Side-chain changes in a minibinder against a bacterial OmpA family protein

The target is a bacterial OmpA family protein, or possibly one domain of it, with the sequence MNYSDFDQNPDYVVETSNKQNDRPAGLEKKIITQLNINFNVNSVTIKSTQLDQLRQMAELMKTYPDTTVVIEGHTDSRGSATKNLEISRRRAQSIKKYFANTFGIAPERITAEGFGDTRPIASNATSEGRRKNRRVLVILYGNAEKP

The starting minibinder has the sequence EDEDDEEDEDRIVSTLATAFIDKDELKIELNLTFLRPSGSVKTLKYEVKFKSEKTIEKVAEIVEEQIKDGPLENVEEFLRRIYKEIEE

The two are predicted to dock like this:
């Protein structure tokens, strides 16, 4: 499988396969899903495509009941620490409400926290870095063995 | 700063990465969603399937490191690292 077309064909599906091994399938399966959502300054708005992505994650959780999701809200460093904590918490809690109330995921499987500006992943000195820091990270992890 | 909210270029507004990992197979699905300056949305989709007991552990380490440690920011580099390992 060739990956050299990433830049030139934005709507393609890339698939690769090596020689299939005849050994039994692995006994321990894992699923890891990350949804990263970037936000404009002070925004908490979830777009319809992002809601569809959250629904896909919820379907995985229903298929694999041994999974949990962690939702982390983050901001850039501008503004007060108090406001940044509030915004980051609102971002995370809004997504938790979708999982619990709209998609029917048991609340004990959902952790949501806001971290304000305390966990940057890029420089707050640049516009691009601040955009990367304005994010919600939704991480689904667990055992992918069917019940 | 109003420059932070300028929409003069395509920009990523979300990434969704899913990996199914076991000892002898791996499947990765990636969806990158962009907002164009026009206001329209564009999605790039990638799927990687891989079976090899020799290299699956190393590939799984790369996948877990990227997915757990932070948002996926450079899809081309991520996929290139994976393909380099599975070519061995």
């Amino acid at each position: 499988m060739n990956y050299s077309d990433f830049d030139q064909n934005p709507d393609y599906v890339v698939e690769t396969s090596n020689k299939q091994n005849d050994r039994p399938a692995g006994l321990e399966k894992k699923i890891i899903t990350q949804l990263n959502i970037n936000f404009n300054v002070n925004s908490v708005t979830i777009k319809s495509t992002q809601l569809d992505q959250l629904r896909q994650m919820a379907e995985l959780m229903k298929t694999y009941p041994d999974t949990t999701v962690v939702i982390e809200g983050h901001t850039d460093s501008r503004g007060s620490a108090t406001k940044n904590l509030e915004i980051s918490r609102r971002r995370a809690q809004s997504i938790k409400k979708y999982f619990a109330n709209t998609f029917g995921i048991a609340p004990e499987r959902i952790t949501a926290e806001g971290f304000g500006d305390t966990r940057p992943i890029a420089s707050n000195a640049t516009s691009e870095g601040r955009r990367k820091n304005r994010r919600v990270l939704v991480i689904l992890y667990g055992n992918a063995e069917k019940p | 700063e109003d420059e932070d909210d300028e929409e003069d270029e395509d920009r990523i507004v979300s990434t969704l990465a899913t990996a199914f990992i076991d000892k002898d197979e791996l499947k990765i699905e990636l969806n990158l969603t962009f907002l164009r300056p026009s206001g329209s949305v564009k999605t790039l989709k990638y799927e990687v399937k891989f079976k090899s007991e020799k290299t699956i552990e190393k590939v799984a380490e790369i996948v877990e490191e990227q997915i757990k440690d932070g948002p996926l920011e450079n899809v081309e580099e991520f996929l290139r690292r994976i393909y380099k390992e599975i070519e061995e």

All structures and binding effects described here come from computation, not from measurement.

The first variant makes the change S52D in a binder loop, where the serine only grazes target N18. It is a better predicted binder than the starting design and becomes the reference, the design on which later variants are built and against which they are compared. The aspartate has no steady partner, and binder Y83 loses its contact with target V14, so the contacts do not explain the gain.

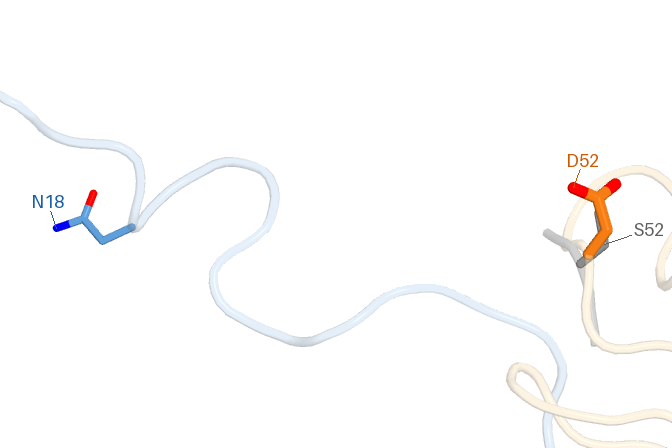
S52D near target N18, with the old side chain in gray, the new one in orange and target residues in blue. Only one of the repeated predictions is pictured each time, with dashes for its possible hydrogen bonds; the discussion ignores those that don't recur across predictions.

The next variant is D2I + S14R. Binder D2, in the acidic N-terminal loop, forms a salt bridge with target R78, while S14, in the first strand, lies against target I37 and Q50 and hydrogen-bonds to Q53. The pair gives a much poorer predicted binder, for which no bound arrangement can be modelled with confidence. A long, charged arginine may not fit the serine's site, and isoleucine cannot form the salt bridge, but the two effects cannot be separated.

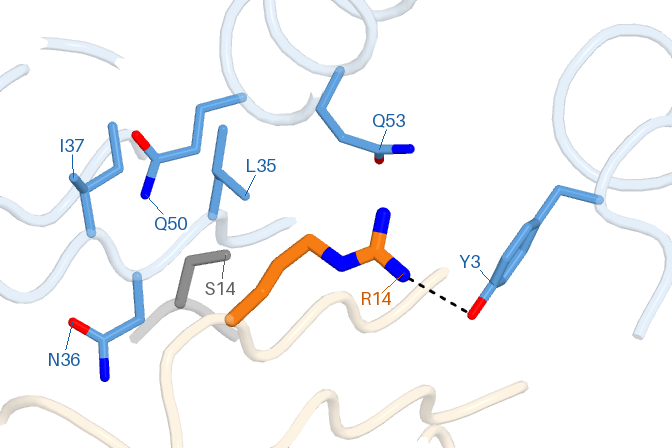
S14R among target L35, N36, I37, Q50 and Q53.

L72D alters a binder loop residue whose backbone hydrogen-bonds to target Q34. This is a poorer predicted binder than the reference. The bond disappears and the binder shifts on the target. Since aspartate has the same backbone groups, the effect is probably indirect: the leucine side chain may help hold the loop in position.

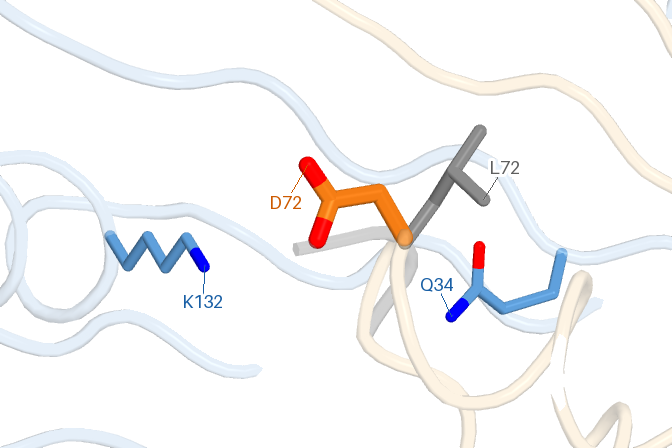
L72D with target Q34 and K132.

D4Y replaces an N-terminal aspartate that forms salt bridges with target R78, R130 and R134, hydrogen-bonds to S127 and R131, and lies near the like-charged D76. Predicted binding is about the same, and the change is not kept. The tyrosine makes no steady contact, but binder D2 gains a salt bridge with target R130. Neighboring acidic residues can apparently stand in for one another at this basic patch.

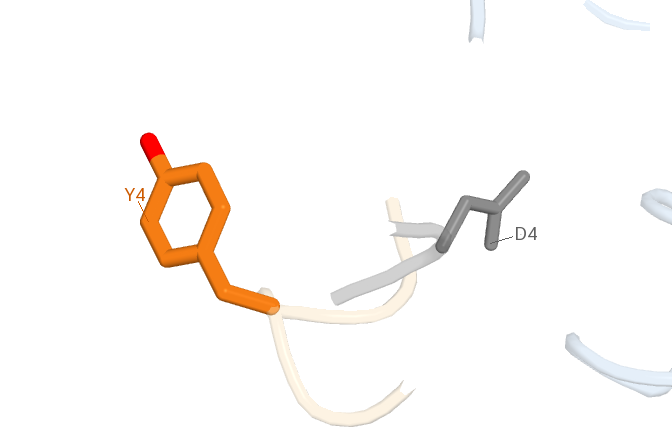
D4Y, with the old binder laid onto the new pose and no target residue near enough to draw.

In the binder's first helix, K68Y replaces a lysine that rests against target Y141. The variant is neither a better nor a poorer predicted binder, so the lysine stays. The ring reaches target I32 and I139 as well as Y141. An aromatic group suits this hydrophobic surface, but may offer little beyond what the lysine's hydrocarbon stem already supplies.

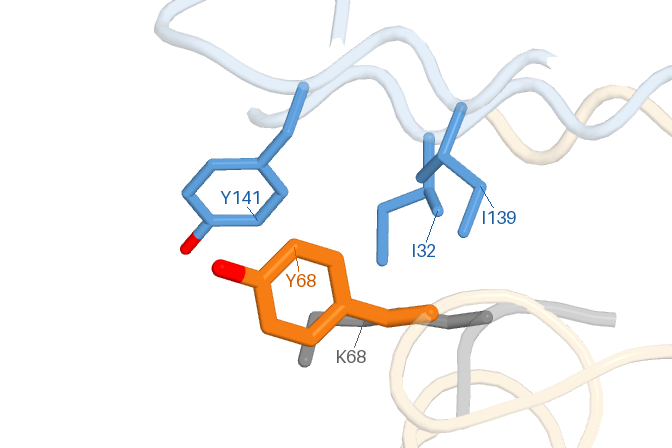
K68Y beside target I32, I139 and Y141.

A60R + K68A changes the same helix, where A60 has only a glancing contact with target L27 and K68 lies on target Y141. The result is a poorer predicted binder. The arginine brings positive charge close to target K30, and the new alanine touches target I32 but not Y141. Charge repulsion, reduced coverage of the hydrophobic surface, or both could be responsible.

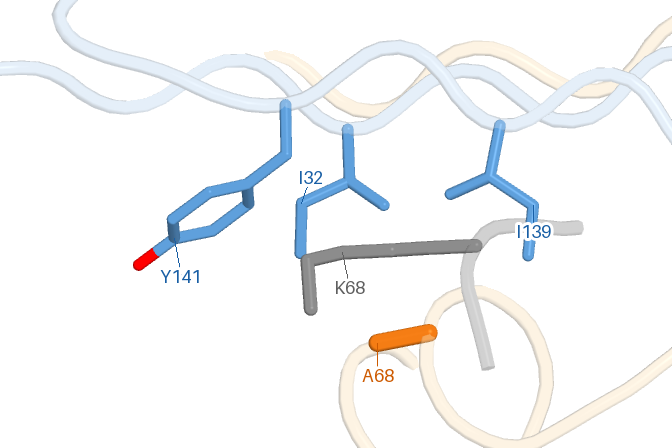
K68A with target I32, I139 and Y141.

S14I removes the first-strand serine that contacts target I37, Q50 and Q53. It makes a comparable predicted binder and is set aside. The isoleucine has no steady contact and the binder shifts, losing the backbone bond between its V13 and target N38. However, binder T15 takes over the hydrogen bond to target Q53, and binder R11 pairs with target E128. These gains may offset the losses, and the serine itself appears dispensable.

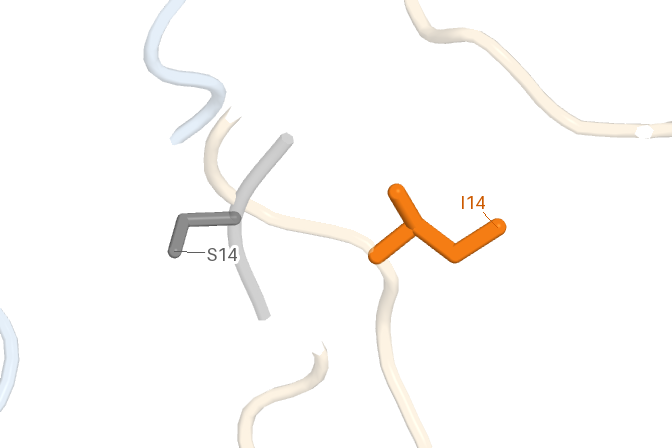
S14I, with the old binder laid onto the new pose and no target residue near enough to draw.

T33Q + I67F combines changes in the binder's second strand and first helix. T33 just brushes target T49 and Q53, while I67 packs against target I32 and Q34 and hydrogen-bonds to Q34 through its backbone. This variant is a better predicted binder, and both changes enter the reference. The glutamine lies against target T49 and Q53 and hydrogen-bonds to T49, including its backbone, while binder N31 gains a hydrogen bond to target Q53. The phenylalanine keeps the isoleucine's partners with a broader hydrophobic face. Either the added polar contacts or fuller packing could account for the gain.

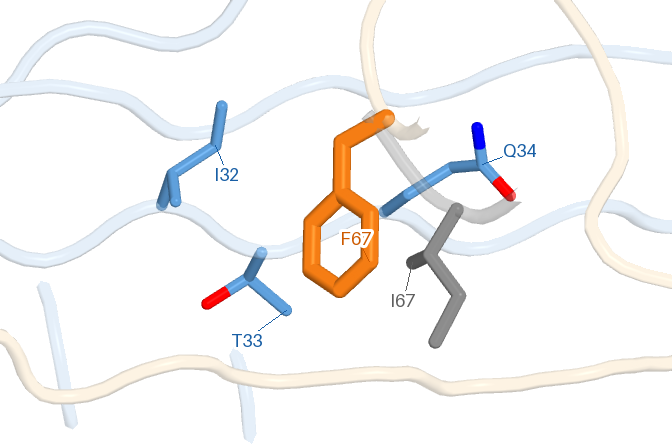
I67F against target I32, T33 and Q34.

E64K + Y83Q changes a residue in each binder helix. E64 forms a salt bridge with target K30, whereas Y83 has no steady target contact in the reference. A much poorer predicted binder results. Neither new residue holds a contact, and the binder moves, with its S14, F20 and I21 leaving target I37, L60 and K30, respectively. Reversing the charge opposite K30 is a plausible cause, although losing the tyrosine might also disturb the binder's own fold.

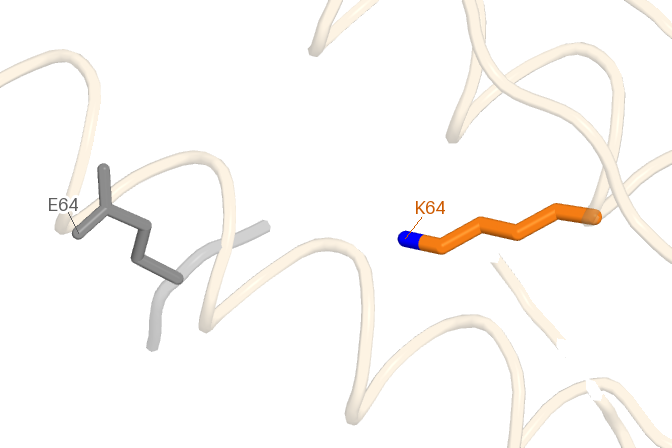
E64K, with the old binder laid onto the new pose and no target residue near enough to draw.

E88Q neutralizes the side chain of the binder's C-terminal residue, which has no steady target contact. The variant is an equivalent predicted binder and is not retained. The glutamine also finds no partner, which suggests that this charge matters little to the interface.

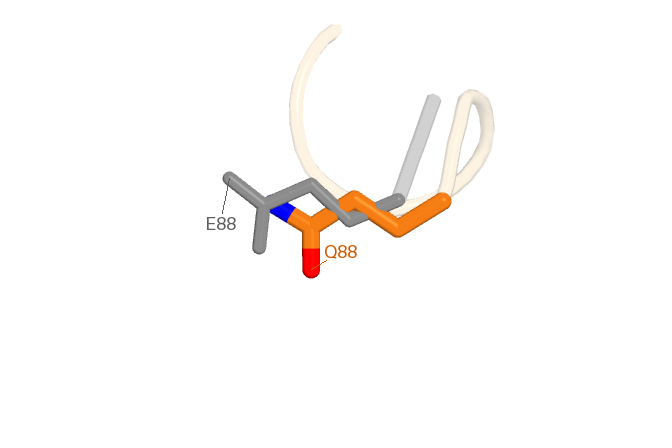
E88Q, with no target residue near enough to draw.

A17N + I21Q acts on the binder's first strand, which pairs with a target strand. A17 bonds backbone to backbone with target Q34, and I21 does so with target K30 while packing against L27 and K30. Together the changes make a poorer predicted binder. Both backbone pairings survive, but the side-chain packing at position 21 is lost and the binder shifts. Asparagine is a poor strand former and glutamine is less hydrophobic than isoleucine, so either may weaken this edge.

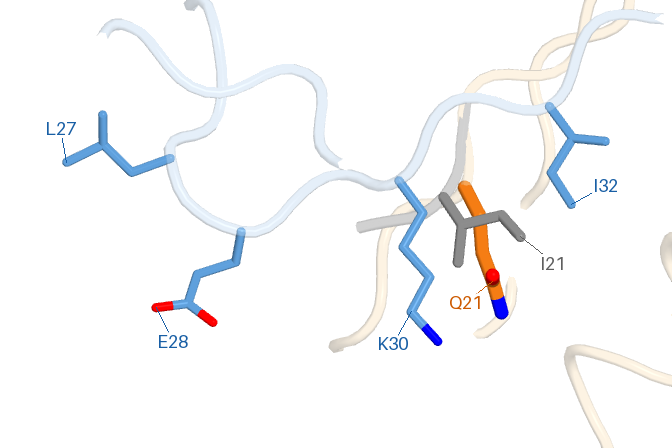
I21Q with target L27, E28, K30 and I32.

Q33Y + D52Y places tyrosines at binder position 33, where glutamine contacts target T49 and Q53, and at loop position 52, where aspartate has no steady partner. This is a much poorer predicted binder than the reference. Y33 touches target Q53 but makes no hydrogen bond to T49, Y52 finds no partner, and the binder shifts. The ring may be too bulky beside the target helix, but the variant also removes the aspartate that helped on its own, so the cause remains open.

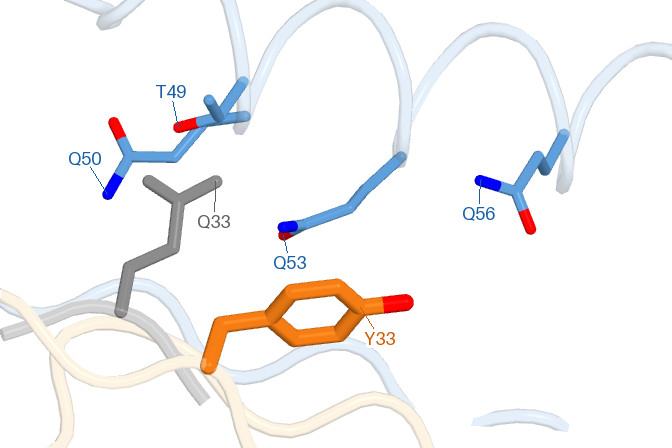
Q33Y near target T49, Q50, Q53 and Q56.

In Y46M + E64K, the binder gives up a third-strand tyrosine that packs against target Y3 and the helical glutamate that pairs with target K30. The variant is a poorer predicted binder. The methionine has no steady contact, and the lysine only skims target I32 and Y141. Both variants containing E64K lose predicted binding, which suggests a preference for negative charge here, although neither isolates the change.

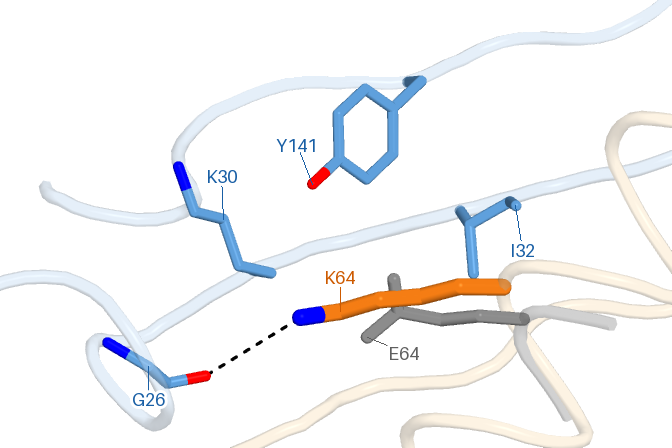
E64K with target G26, K30, I32 and Y141.

V13N + Q33L alters the binder's first and second strands. The backbone of V13 hydrogen-bonds to target N38 and Q50, and the side chain of Q33 to target T49. The outcome is a similar predicted binder, and the reference stands. The asparagine keeps only the N38 pairing, and the leucine has no steady contact. As the binder shifts, its K23 gains a backbone pairing with target E28, which may compensate. The hydrogen bonds to T49 therefore seem not to be essential.

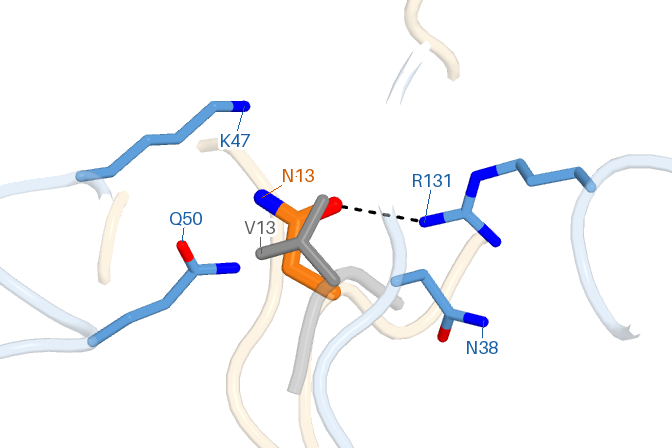
V13N with target N38, K47, Q50 and R131.

L32K + P71Y replaces a second-strand leucine that touches target Y3 and a loop proline that rests on target N36 and I121. The combination is a poorer predicted binder. The tyrosine keeps the proline's partners, hydrogen-bonds to N36 and reaches target R135, but the lysine has no steady contact, and the shifted binder loses the bond between its N31 and target Q53. Removing a hydrophobic strand residue or a loop-stiffening proline may cost more than the new contacts return.

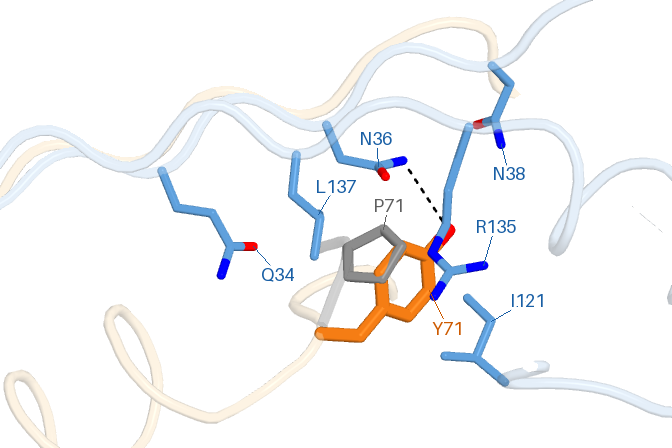
P71Y among target Q34, N36, I121 and R135.

V13I + Q33N returns to the valine whose backbone bonds to target N38 and Q50 and the glutamine that contacts target T49 and Q53. The pair yields a better predicted binder and becomes the reference. The isoleucine keeps both backbone bonds and adds packing against target K47, while the asparagine has only slight contact with target Q53. The binder shifts, and its K23 pairs with target E28. That pairing also appeared with V13N + Q33L without a net gain, so a strand-favoring isoleucine with extra reach is an attractive explanation, though it is not tested alone.

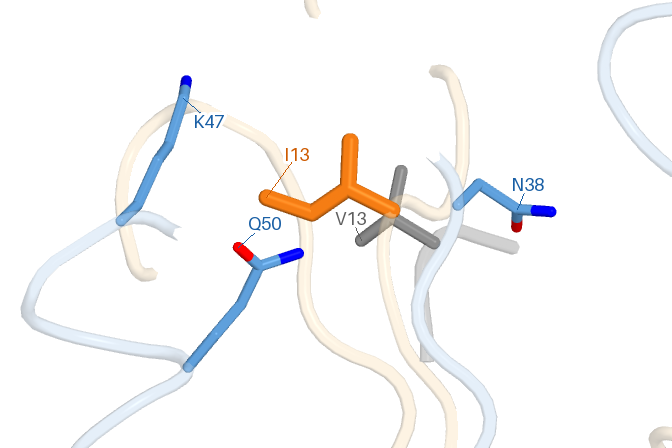
V13I with target N38, K47 and Q50.

G70E adds a side chain to a binder loop glycine whose backbone hydrogen-bonds to target Q34. The variant is about as good a predicted binder as the reference and is not adopted. The backbone bond persists, so glycine does not appear necessary for it. Elsewhere, binder T18 and F20 regain contact with target T33 and L60 while binder K23 leaves target E28, perhaps an even exchange.

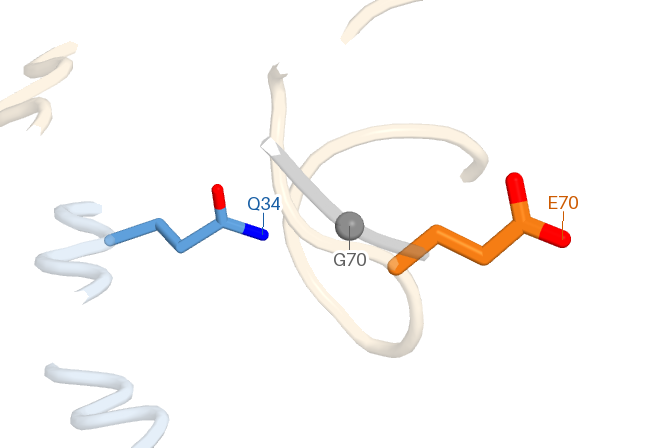
G70E near target Q34, with the old binder laid onto the new pose.

D24K reverses a charge in the loop after the binder's first strand. The aspartate forms a salt bridge with target K29 but also lies close to the acidic E28 and E145. As a predicted binder the variant is essentially unchanged, and the aspartate stays. The lysine merely brushes target E28. Attraction and repulsion are removed together and may roughly cancel.

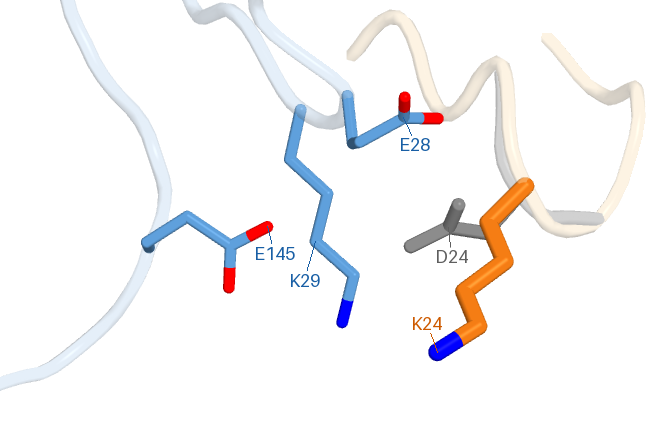
D24K near target E28, K29 and E145.

The best design carries V13I + T33N + S52D + I67F, with position 33 reached by way of glutamine. It is a much better predicted binder than the starting design, and its interface is modelled with confidence. Its sequence is EDEDDEEDEDRIISTLATAFIDKDELKIELNLNFLRPSGSVKTLKYEVKFKDEKTIEKVAEIVEEQFKDGPLENVEEFLRRIYKEIEE

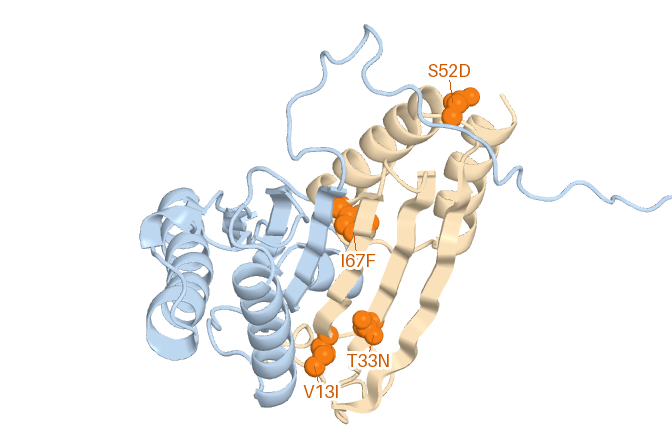
The final complex, with the target in pale blue, the binder in pale orange and side chains that differ from the start as orange spheres.

Against this target, the predictions favor a binder that pairs its backbone along the exposed strand, with binder positions 13 to 23 running opposite target N38 to E28. Hydrophobic side chains accompany this pairing: I13 against target K47, L16 against L35 and M57, F20 against I31 and Y64, and I21 against K30. Beside the strand, the favored design covers target I32 with F67 and I139 with K68, where tyrosine serves equally well. It also keeps an acidic residue at binder position 64 opposite target K30, and an acidic N-terminal loop facing target R78, R130 and R134, although D4 alone is replaceable. Asparagine or glutamine is accepted at binder position 33, and aspartate is preferred to serine at 52 for reasons the contacts do not reveal.

The clearest change to avoid is aspartate in place of binder L72. The evidence from paired changes is less certain, but it argues against positive charge near target K30, arginine at binder position 14, polar replacements at 17 and 21, and tyrosines at 33 and 52. It also suggests keeping binder L32, Y46 and P71, since extra contacts at one site do not ensure stronger predicted binding overall.